Target, a bacterial protein containing a calcium/calmodulin-dependent protein kinase II association domain: MKKTFIALALFSVAAGAQASDTSCQSVTENEITSLFQQWNKGLKAKDPELMADFYAEDAVLLPTLSNEMRTNHAEIADYFSYFLKKGPQGEINERVVVLGCNKATDTGIYTFSFADGSKAQARYTYVYRFADNKWLISHHHSSVMPE

Starting antibody Fv, with heavy and light chains each numbered sequentially: VH: QVQLQESGPGLVAPSQSLSITCTVSGFSLSGYNVNWVRQPPGKGLEWLGMIRRRYAPKYNSALKSRLSISKDNSKSQVFLKMNSLHTDDTARYYCARDFAIALDYWGQGTTVTVSS VL: DIVLTQSPASLSASVGETVTITCRASGNIDDLLAWYQQKQGKSPQLLVYYNDDLEDGVPSRFSGSGSGTQYSLKINSLQPDDFGSYYCQHQDKPTTFGGGTKLEIK

Predicted complex (target, then binder):
Amino acid sequence: MKKTFIALALFSVAAGAQASDTSCQSVTENEITSLFQQWNKGLKAKDPELMADFYAEDAVLLPTLSNEMRTNHAEIADYFSYFLKKGPQGEINERVVVLGCNKATDTGIYTFSFADGSKAQARYTYVYRFADNKWLISHHHSSVMPE
Amino acid sequence: QVQLQESGPGLVAPSQSLSITCTVSGFSLSGYNVNWVRQPPGKGLEWLGMIRRRYAPKYNSALKSRLSISKDNSKSQVFLKMNSLHTDDTARYYCARDFAIALDYWGQGTTVTVSS
Amino acid sequence: DIVLTQSPASLSASVGETVTITCRASGNIDDLLAWYQQKQGKSPQLLVYYNDDLEDGVPSRFSGSGSGTQYSLKINSLQPDDFGSYYCQHQDKPTTFGGGTKLEIK
Repeated sequence: MKKTFIALALFSVAAGAQASDTSCQSVTENEITSLFQQWNKGLKAKDPELMADFYAEDAVLLPTLSNEMRTNHAEIADYFSYFLKKGPQGEINERVVVLGCNKATDTGIYTFSFADGSKAQARYTYVYRFADNKWLISHHHSSVMPE
Repeated sequence: QVQLQESGPGLVAPSQSLSITCTVSGFSLSGYNVNWVRQPPGKGLEWLGMIRRRYAPKYNSALKSRLSISKDNSKSQVFLKMNSLHTDDTARYYCARDFAIALDYWGQGTTVTVSS
Repeated sequence: DIVLTQSPASLSASVGETVTITCRASGNIDDLLAWYQQKQGKSPQLLVYYNDDLEDGVPSRFSGSGSGTQYSLKINSLQPDDFGSYYCQHQDKPTTFGGGTKLEIK
């Protein structure tokens, strides 16, 4: 008798006990995609400090239009003092969202339209972190399209 | 859970000063702005000013000379002070949170009556 | 300072009707407009921000629209719980509120 009492009843306890004892914020893909919309509409205020407030205090911004990484709130606000003068408005062309525990990645291709009528298409990644009852950008990379 | 609660004096004489405390929980004052809004009986909403998470306060231009807003991040408290009270300052006073959007959470408000 | 003029100042309607409340700004506010509901004896509650973004938990029968200096809040299929006062707000700081619209049961 290679009997079946496998005592695998154990697995039921282990599964229950090891299920996330979690402080993970429950989130949907739509909630994450709405963060870009808020960021994009915020551009209309033409307020560099408001734009920097979307970013975590220790966030990293790798912007398409500057060779300099921005690694704190003041440096990020400085970038937006330049970028906002162009009158930017963005549109998502392609998107993939990956949800994690108090973390999410929104990555793809977007196009910015500027007040002078020009457009720029770029690859983007936003990494979000949930803390203090809000989602903040922890990493934002924007780079030109390849040839 | 996000909460804001106002605590004020109830009754104050004209020409005196008003002090109201907003105590917050469920979020940090280093991460959010807090606004003050009042509503006279039967009237609409009037924005008084705000304390920003890391910048100087902003004030309603018509009331600026009488207002002072400050905070203590470690105590989770925001303070409103208004000098030279008039009976027209009788209102319900609210504090409300914002973060890069409109006022998403409001306290219950506290009524202040300015009367002899 | 931007002045917001709401109309009508008061409005009577029946359950099931659709109503529209308007908010006019004295200058262009670039969609930086929020809408609040205040029921009798309660604190205001955010409904809409950035002109047309619905706050979480707000029923989809509420919608914001407009641009430039002209904005509207539309409430489809009024429910008994929708009666109260409605305020628009210019989201930029220093900020201002509209004078309010009282929505009453007909």

The site was largely helical, taking in target Gln38, Lys41, Gly42, Lys44, Ala45, Glu49, Leu50, Ala52, Asp53, Phe54 and His73. Target Asp47, Tyr55, Glu57, Asp132 and Asn133 lay in loops, and Lys134 on a strand.

All structures and outcomes here were computed, with predicted interface quality standing in for measured affinity. Each mutant was built on, and compared with, the best design so far, called the template. The first template was the starting Fv, which could not be placed on the target with confidence.

## Mutant 1: heavy 31, 98 and 99

Heavy Gly31Asn in CDR-H1 was combined with heavy Asp98Asn and Phe99Arg in CDR-H3. With the template's placement uncertain, none of the old residues had a known partner. Computed binding went down, and the mutations were dropped. The mutant had no reliable pose either, so the loss could not be traced to a contact or to any one mutation.

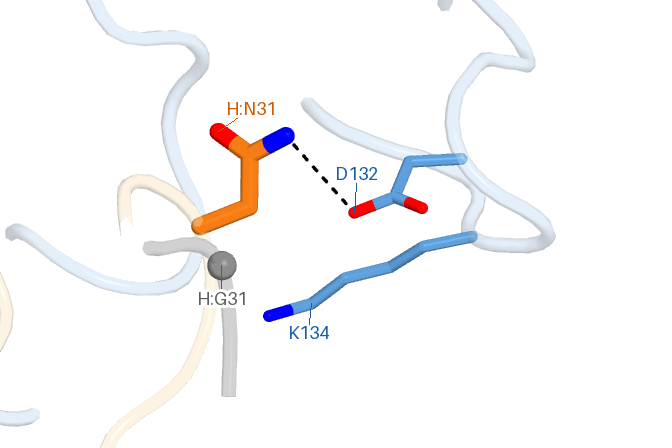
Heavy Gly31Asn near target Asp132 and Lys134, with the old side chain gray, the new one orange and target residues blue. The close-ups each come from a single predicted structure, whose polar contacts are dashed; the text counts only contacts that most of the models share.

## Mutant 2: light 52

Light Asp52Glu lengthened an acidic side chain in CDR-L2, where no contacts could yet be assigned. The predicted effect was negative, and aspartate stayed. The pose remained unresolved, leaving no structural explanation, but keeping the charge was evidently not enough to make the swap neutral.

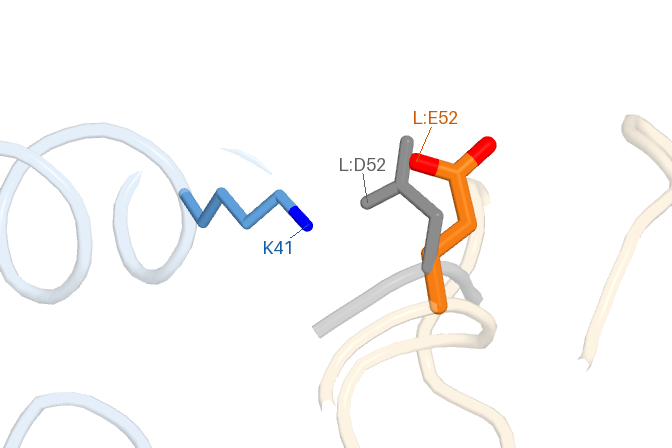
Light Asp52Glu with target Lys41.

## Mutant 3: heavy 103

Heavy Leu103Met replaced a branched hydrophobic residue near the end of CDR-H3 with a more flexible, unbranched one. The leucine's contacts were likewise unknown. Computed binding rose, and this mutant became the template.

The Fv now had a credible pose, yet heavy Met103 made no persistent contact with the target. The benefit was probably indirect, perhaps through the way the base of the loop was seated.

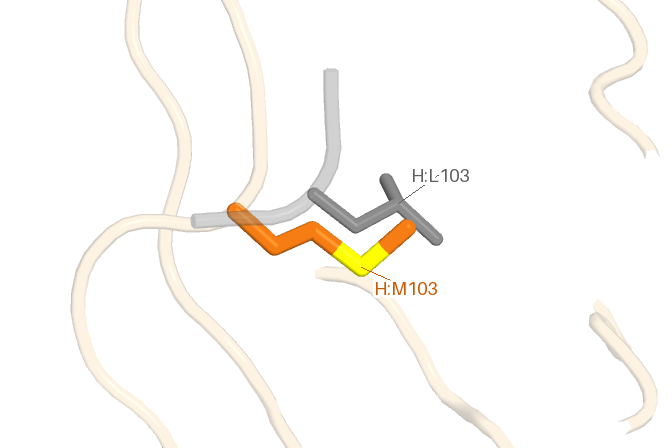
Heavy Leu103Met, with no target residue close enough to draw.

## Mutant 4: heavy 28

Heavy Ser28Arg changed a CDR-H1 serine that was hydrogen-bonded to target Asp132. The predicted effect was negative, so the template kept serine.

The mutant could no longer be placed reliably. Arginine might seem a natural partner for an aspartate, but it is far longer than serine and may not have fitted where the loop approached the target.

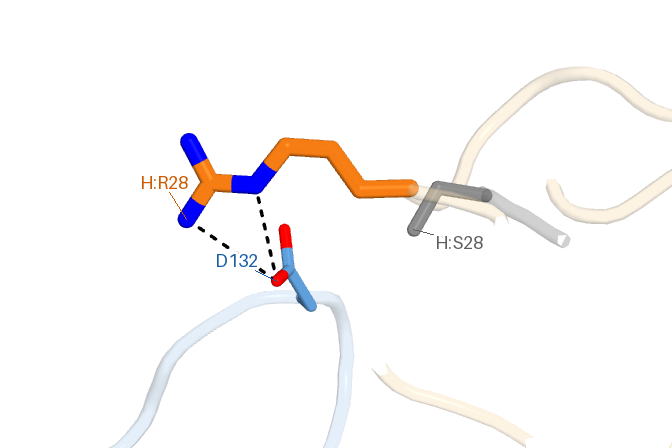
Heavy Ser28Arg with target Asp132.

## Mutant 5: light 92

Light Asp92Ala removed a CDR-L3 carboxylate that had no lasting contact with the target. Computed binding went up, and the alanine was carried forward.

Light Ala92 made no regular contact either, and elsewhere heavy Phe99 lost its packing against target Met1. These contacts did not explain the gain. Removing an unpaired negative charge may have eased the approach to a partly acidic surface.

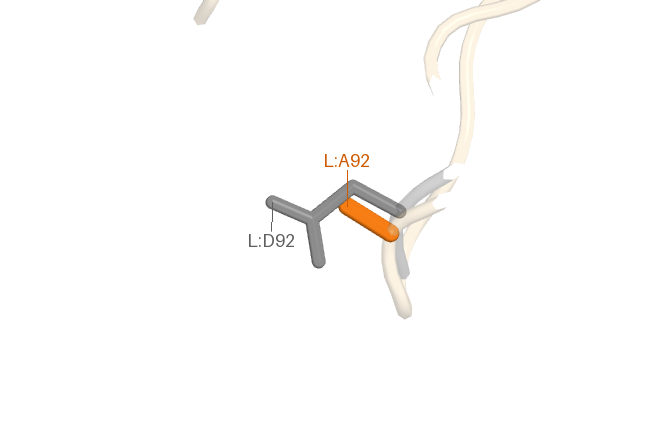
Light Asp92Ala, with no target residue within drawing range.

## Mutant 6: heavy 99

Heavy Phe99Asn replaced a CDR-H3 ring that rested against target Asp53, Lys134 and Leu136. Computed binding fell sharply, and the mutation was discarded.

No dependable pose survived. A phenyl ring offers a broad nonpolar face to a leucine and to the carbon stems of charged side chains. The small, polar asparagine probably could not replace that packing, which suggested that heavy Phe99 was an anchor.

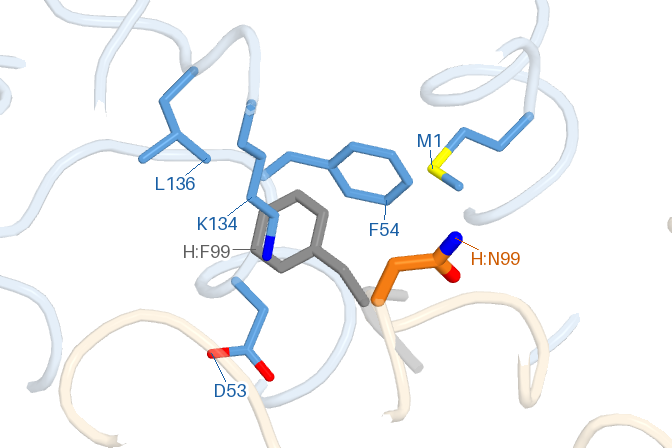
Heavy Phe99Asn with target Met1, Asp53, Phe54, Lys134 and Leu136.

## Mutant 7: heavy 55

Heavy Tyr55Gly removed a CDR-H2 side chain that lay against target Glu49. The predicted effect was essentially neutral, and the template retained tyrosine.

The glycine had no stable contact. Heavy Arg52 switched its salt bridge from target Glu49 to Asp47, while hydrogen bonds were lost from heavy Ser28 to target Asp132 and from heavy Arg53 to the backbone of target Asp53. The ring appeared dispensable, possibly because the neighboring arginine had another acid within reach.

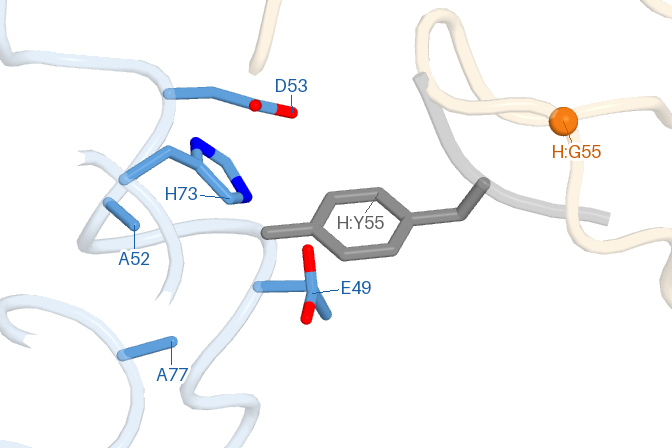
Heavy Tyr55Gly with target Glu49, Ala52, Asp53, His73 and Ala77.

## Mutant 8: heavy 53

Heavy Arg53Lys altered a CDR-H2 residue that packed against target Asp53, formed a salt bridge with it and hydrogen-bonded to its backbone. The predicted effect was positive, making this the new template.

Lysine kept the packing and the salt bridge but gave up the backbone bond. Elsewhere, heavy Arg97 gained a hydrogen bond to target Asn133, and light Tyr50 settled against target Gly42. A long, positive side chain seemed to be the requirement here, and the gain may have come from small adjustments across the interface.

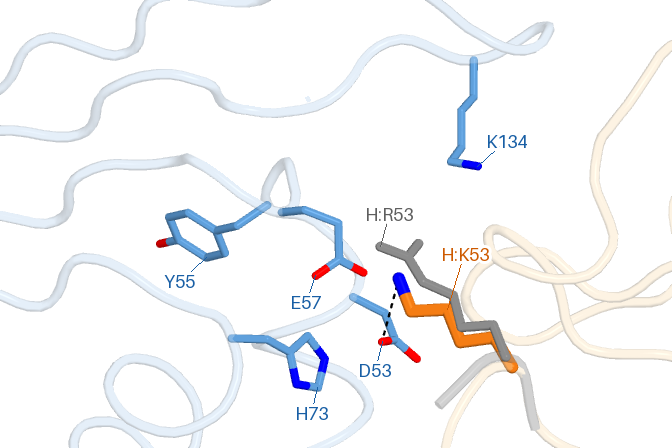
Heavy Arg53Lys with target Asp53, Tyr55, Glu57, His73 and Lys134.

## Mutant 9: heavy 53 and 54, light 93

Heavy Lys53Arg and Arg54Ser in CDR-H2 came together with light Lys93Thr in CDR-L3. Heavy Lys53 had been packed and ion-paired with target Asp53. Heavy Arg54 had formed a salt bridge with target Glu57 and had both packed on and hydrogen-bonded to target His73. Light Lys93 had paired with target Asp47. Computed binding went up, and all three mutations entered the template.

The restored heavy Arg53 took over the Glu57 salt bridge and His73 packing on the target, and hydrogen-bonded to the backbone of target Asp53 and Tyr55. Heavy Ser54 formed a hydrogen bond with target Glu49. Light Thr93 only grazed target Asp47, but heavy Arg52 now made a salt bridge there and packed against target Glu49. Heavy Asn33 gained a hydrogen bond to target Asp53, while heavy Ser28, Gly31 and Tyr32 lost theirs to target Asp132, Lys134 and Asn133, respectively.

No single mutation could be credited. Plausibly, a less crowded set of positive side chains shared out the target's acids better, which would explain why arginine suited heavy 53 in this new setting.

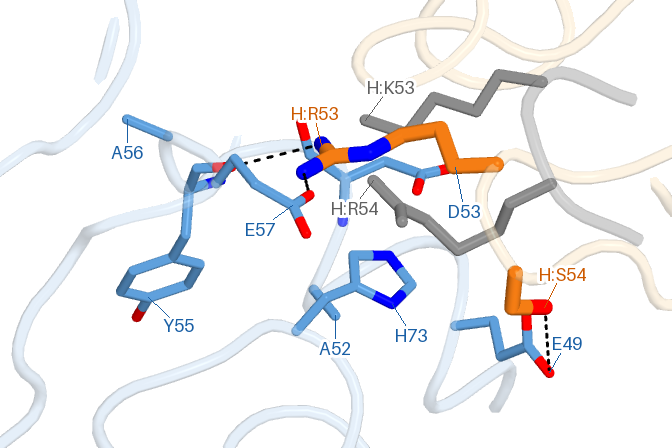
Heavy Lys53Arg and Arg54Ser with target Glu49, Ala52, Asp53, Tyr55, Ala56, Glu57 and His73.

## Mutant 10: heavy 101

Heavy Ile101Phe enlarged a CDR-H3 residue that sat against target Leu50. The predicted effect was positive, and the template took on the phenylalanine.

The ring kept the contact with target Leu50 and extended to Asp47. Heavy Ala100 also came to rest on target Leu50, and heavy Arg53 packed against target Asp53, although heavy Asn33 lost its hydrogen bond there. Fuller coverage of the hydrophobic leucine probably outweighed that loss.

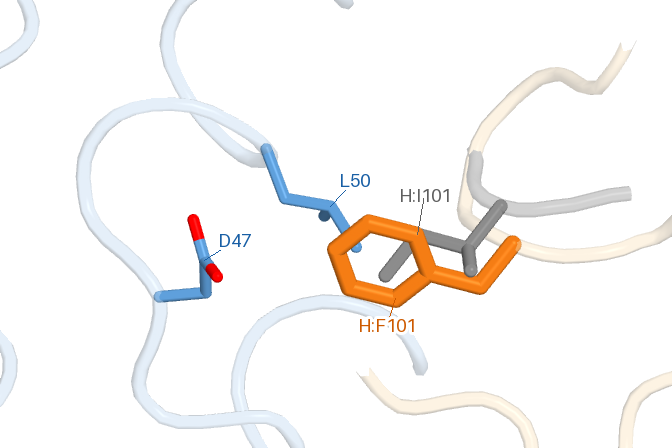
Heavy Ile101Phe with target Asp47 and Leu50.

## Mutant 11: heavy 31, 98 and 99

This mutant carried heavy Gly31Thr, Asp98Ser and Phe99Arg. In the template, the backbone of heavy Gly31 was hydrogen-bonded to target Lys134, heavy Asp98 had no consistent partner, and heavy Phe99 packed against target Asp53, Phe54 and Lys134. The predicted effect was strongly negative, and none of the mutations was kept.

The pose became uncertain. Losing the ring was a likely cause, since heavy Phe99Asn alone had been very damaging, and arginine would also bring a positive charge near target Lys134. The other two mutations were not tested singly and could have contributed.

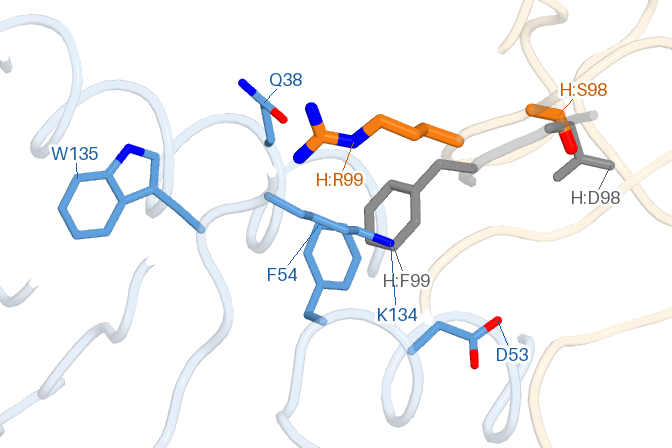
Heavy Phe99Arg and Asp98Ser with target Gln38, Asp53, Phe54, Lys134 and Trp135.

## Mutant 12: heavy 30

Heavy Ser30Thr added a methyl group to a CDR-H1 residue with no sustained target contact. Computed binding went down, so serine remained.

Threonine did not engage the target either, but heavy Ser54 lost its hydrogen bond to target Glu49 and heavy Ala100 left target Leu50. The branched side chain may have nudged the neighboring loops, though no direct contact accounted for the result.

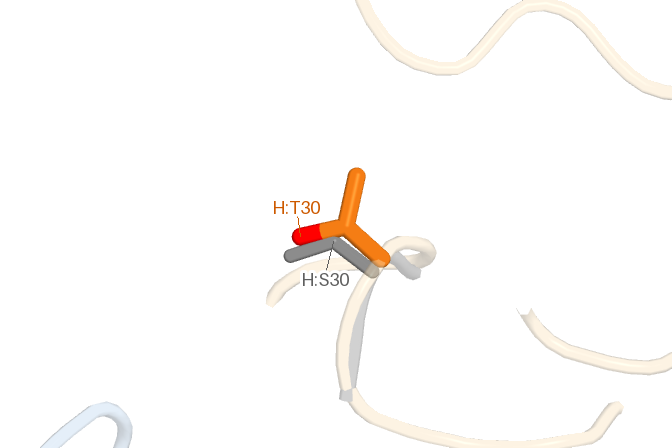
Heavy Ser30Thr, with the old binder laid onto the new pose and no target residue near enough to draw.

## Mutant 13: heavy 53

Heavy Arg53Ser shortened a side chain that formed salt bridges with target Asp53 and Glu57, packed against target Asp53 and His73, and hydrogen-bonded to the backbone of target Tyr55. Computed binding dropped steeply, and the template kept arginine.

Serine scarcely reached target Glu57, and the pose shifted. Heavy Tyr55 gained packing and heavy Lys58 a salt bridge with target Glu49, while heavy Ser54 lost its bond to that residue. The new contacts did not compensate. Since both arginine and lysine had served at this position, serine probably lacked the necessary reach and charge.

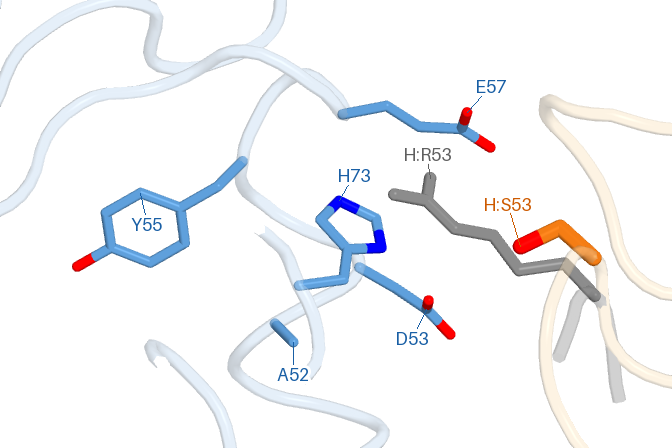
Heavy Arg53Ser with target Ala52, Asp53, Tyr55, Glu57 and His73.

## Mutant 14: light 30

Light Asp30Glu extended a CDR-L1 residue that leaned on target Lys44. Computed binding hardly moved, and the mutation was not adopted.

Glutamate kept that packing and added a salt bridge to target Lys46. A pairing between two flexible side chains, probably exposed to solvent, may have returned little more than it cost to form.

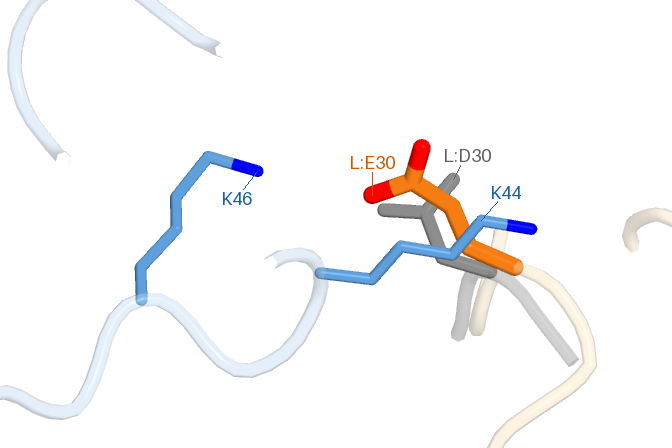
Light Asp30Glu with target Lys44 and Lys46.

## The resulting design

The best design overall was mutant 10: VH: QVQLQESGPGLVAPSQSLSITCTVSGFSLSGYNVNWVRQPPGKGLEWLGMIRRSYAPKYNSALKSRLSISKDNSKSQVFLKMNSLHTDDTARYYCARDFAFAMDYWGQGTTVTVSS VL: DIVLTQSPASLSASVGETVTITCRASGNIDDLLAWYQQKQGKSPQLLVYYNDDLEDGVPSRFSGSGSGTQYSLKINSLQPDDFGSYYCQHQATPTTFGGGTKLEIK

It differed from the start by heavy Arg54Ser, Ile101Phe and Leu103Met and light Asp92Ala and Lys93Thr, heavy 53 having returned to arginine. Its computed binding was far above that of the starting Fv, and its interface was predicted with confidence.

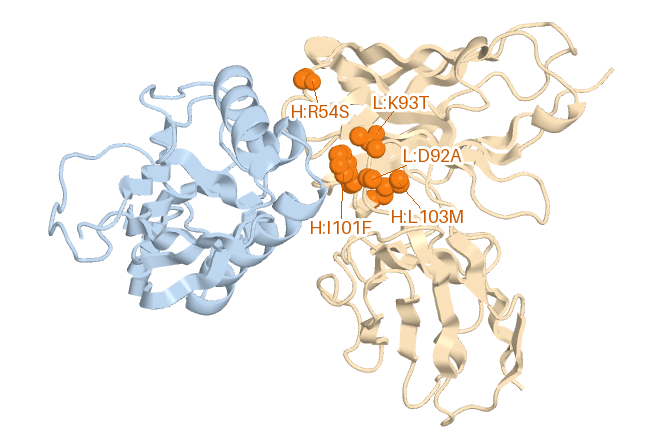
The whole final complex, with the target pale blue, the binder pale orange and the side chains that differ from the start as orange spheres.

## What the predictions favored

The predictions favored an aromatic center in CDR-H3: heavy Phe99 against target Asp53, Phe54 and Lys134, and heavy Phe101, with Ala100, over target Leu50. Beside it, they favored a long, positive side chain at heavy 53 for the acidic patch of target Asp53 and Glu57. In the best design, heavy Arg52 paired with target Asp47 and Glu49, and the small heavy Ser54 also bonded to Glu49.

The light chain met the site's basic side with acids, light Asp31 pairing with target Lys44 and light Asp52 and Asp53 with target Lys41. Light Leu32 packed on target Lys44 and Ala45, and light Tyr50 on target Gln38 and Lys41. Most of these light-chain positions were never varied, so their roles rested on the modelled structure alone. CDR-H1 met target Asp132 and Lys134 largely through backbone hydrogen bonds. Away from direct contact, methionine was preferred at heavy 103 and alanine at light 92.

The changes to avoid, by these predictions, were above all a polar replacement for heavy Phe99 and a short, neutral residue at heavy 53. Arginine at heavy 28 and threonine at heavy 30 were also disfavored, as was glutamate at light 52, though that was tested only before the pose had settled. Extra charge pairs were no sure route to better computed binding, and covering target Leu50 with a larger ring did more than adding a salt bridge to target Lys46.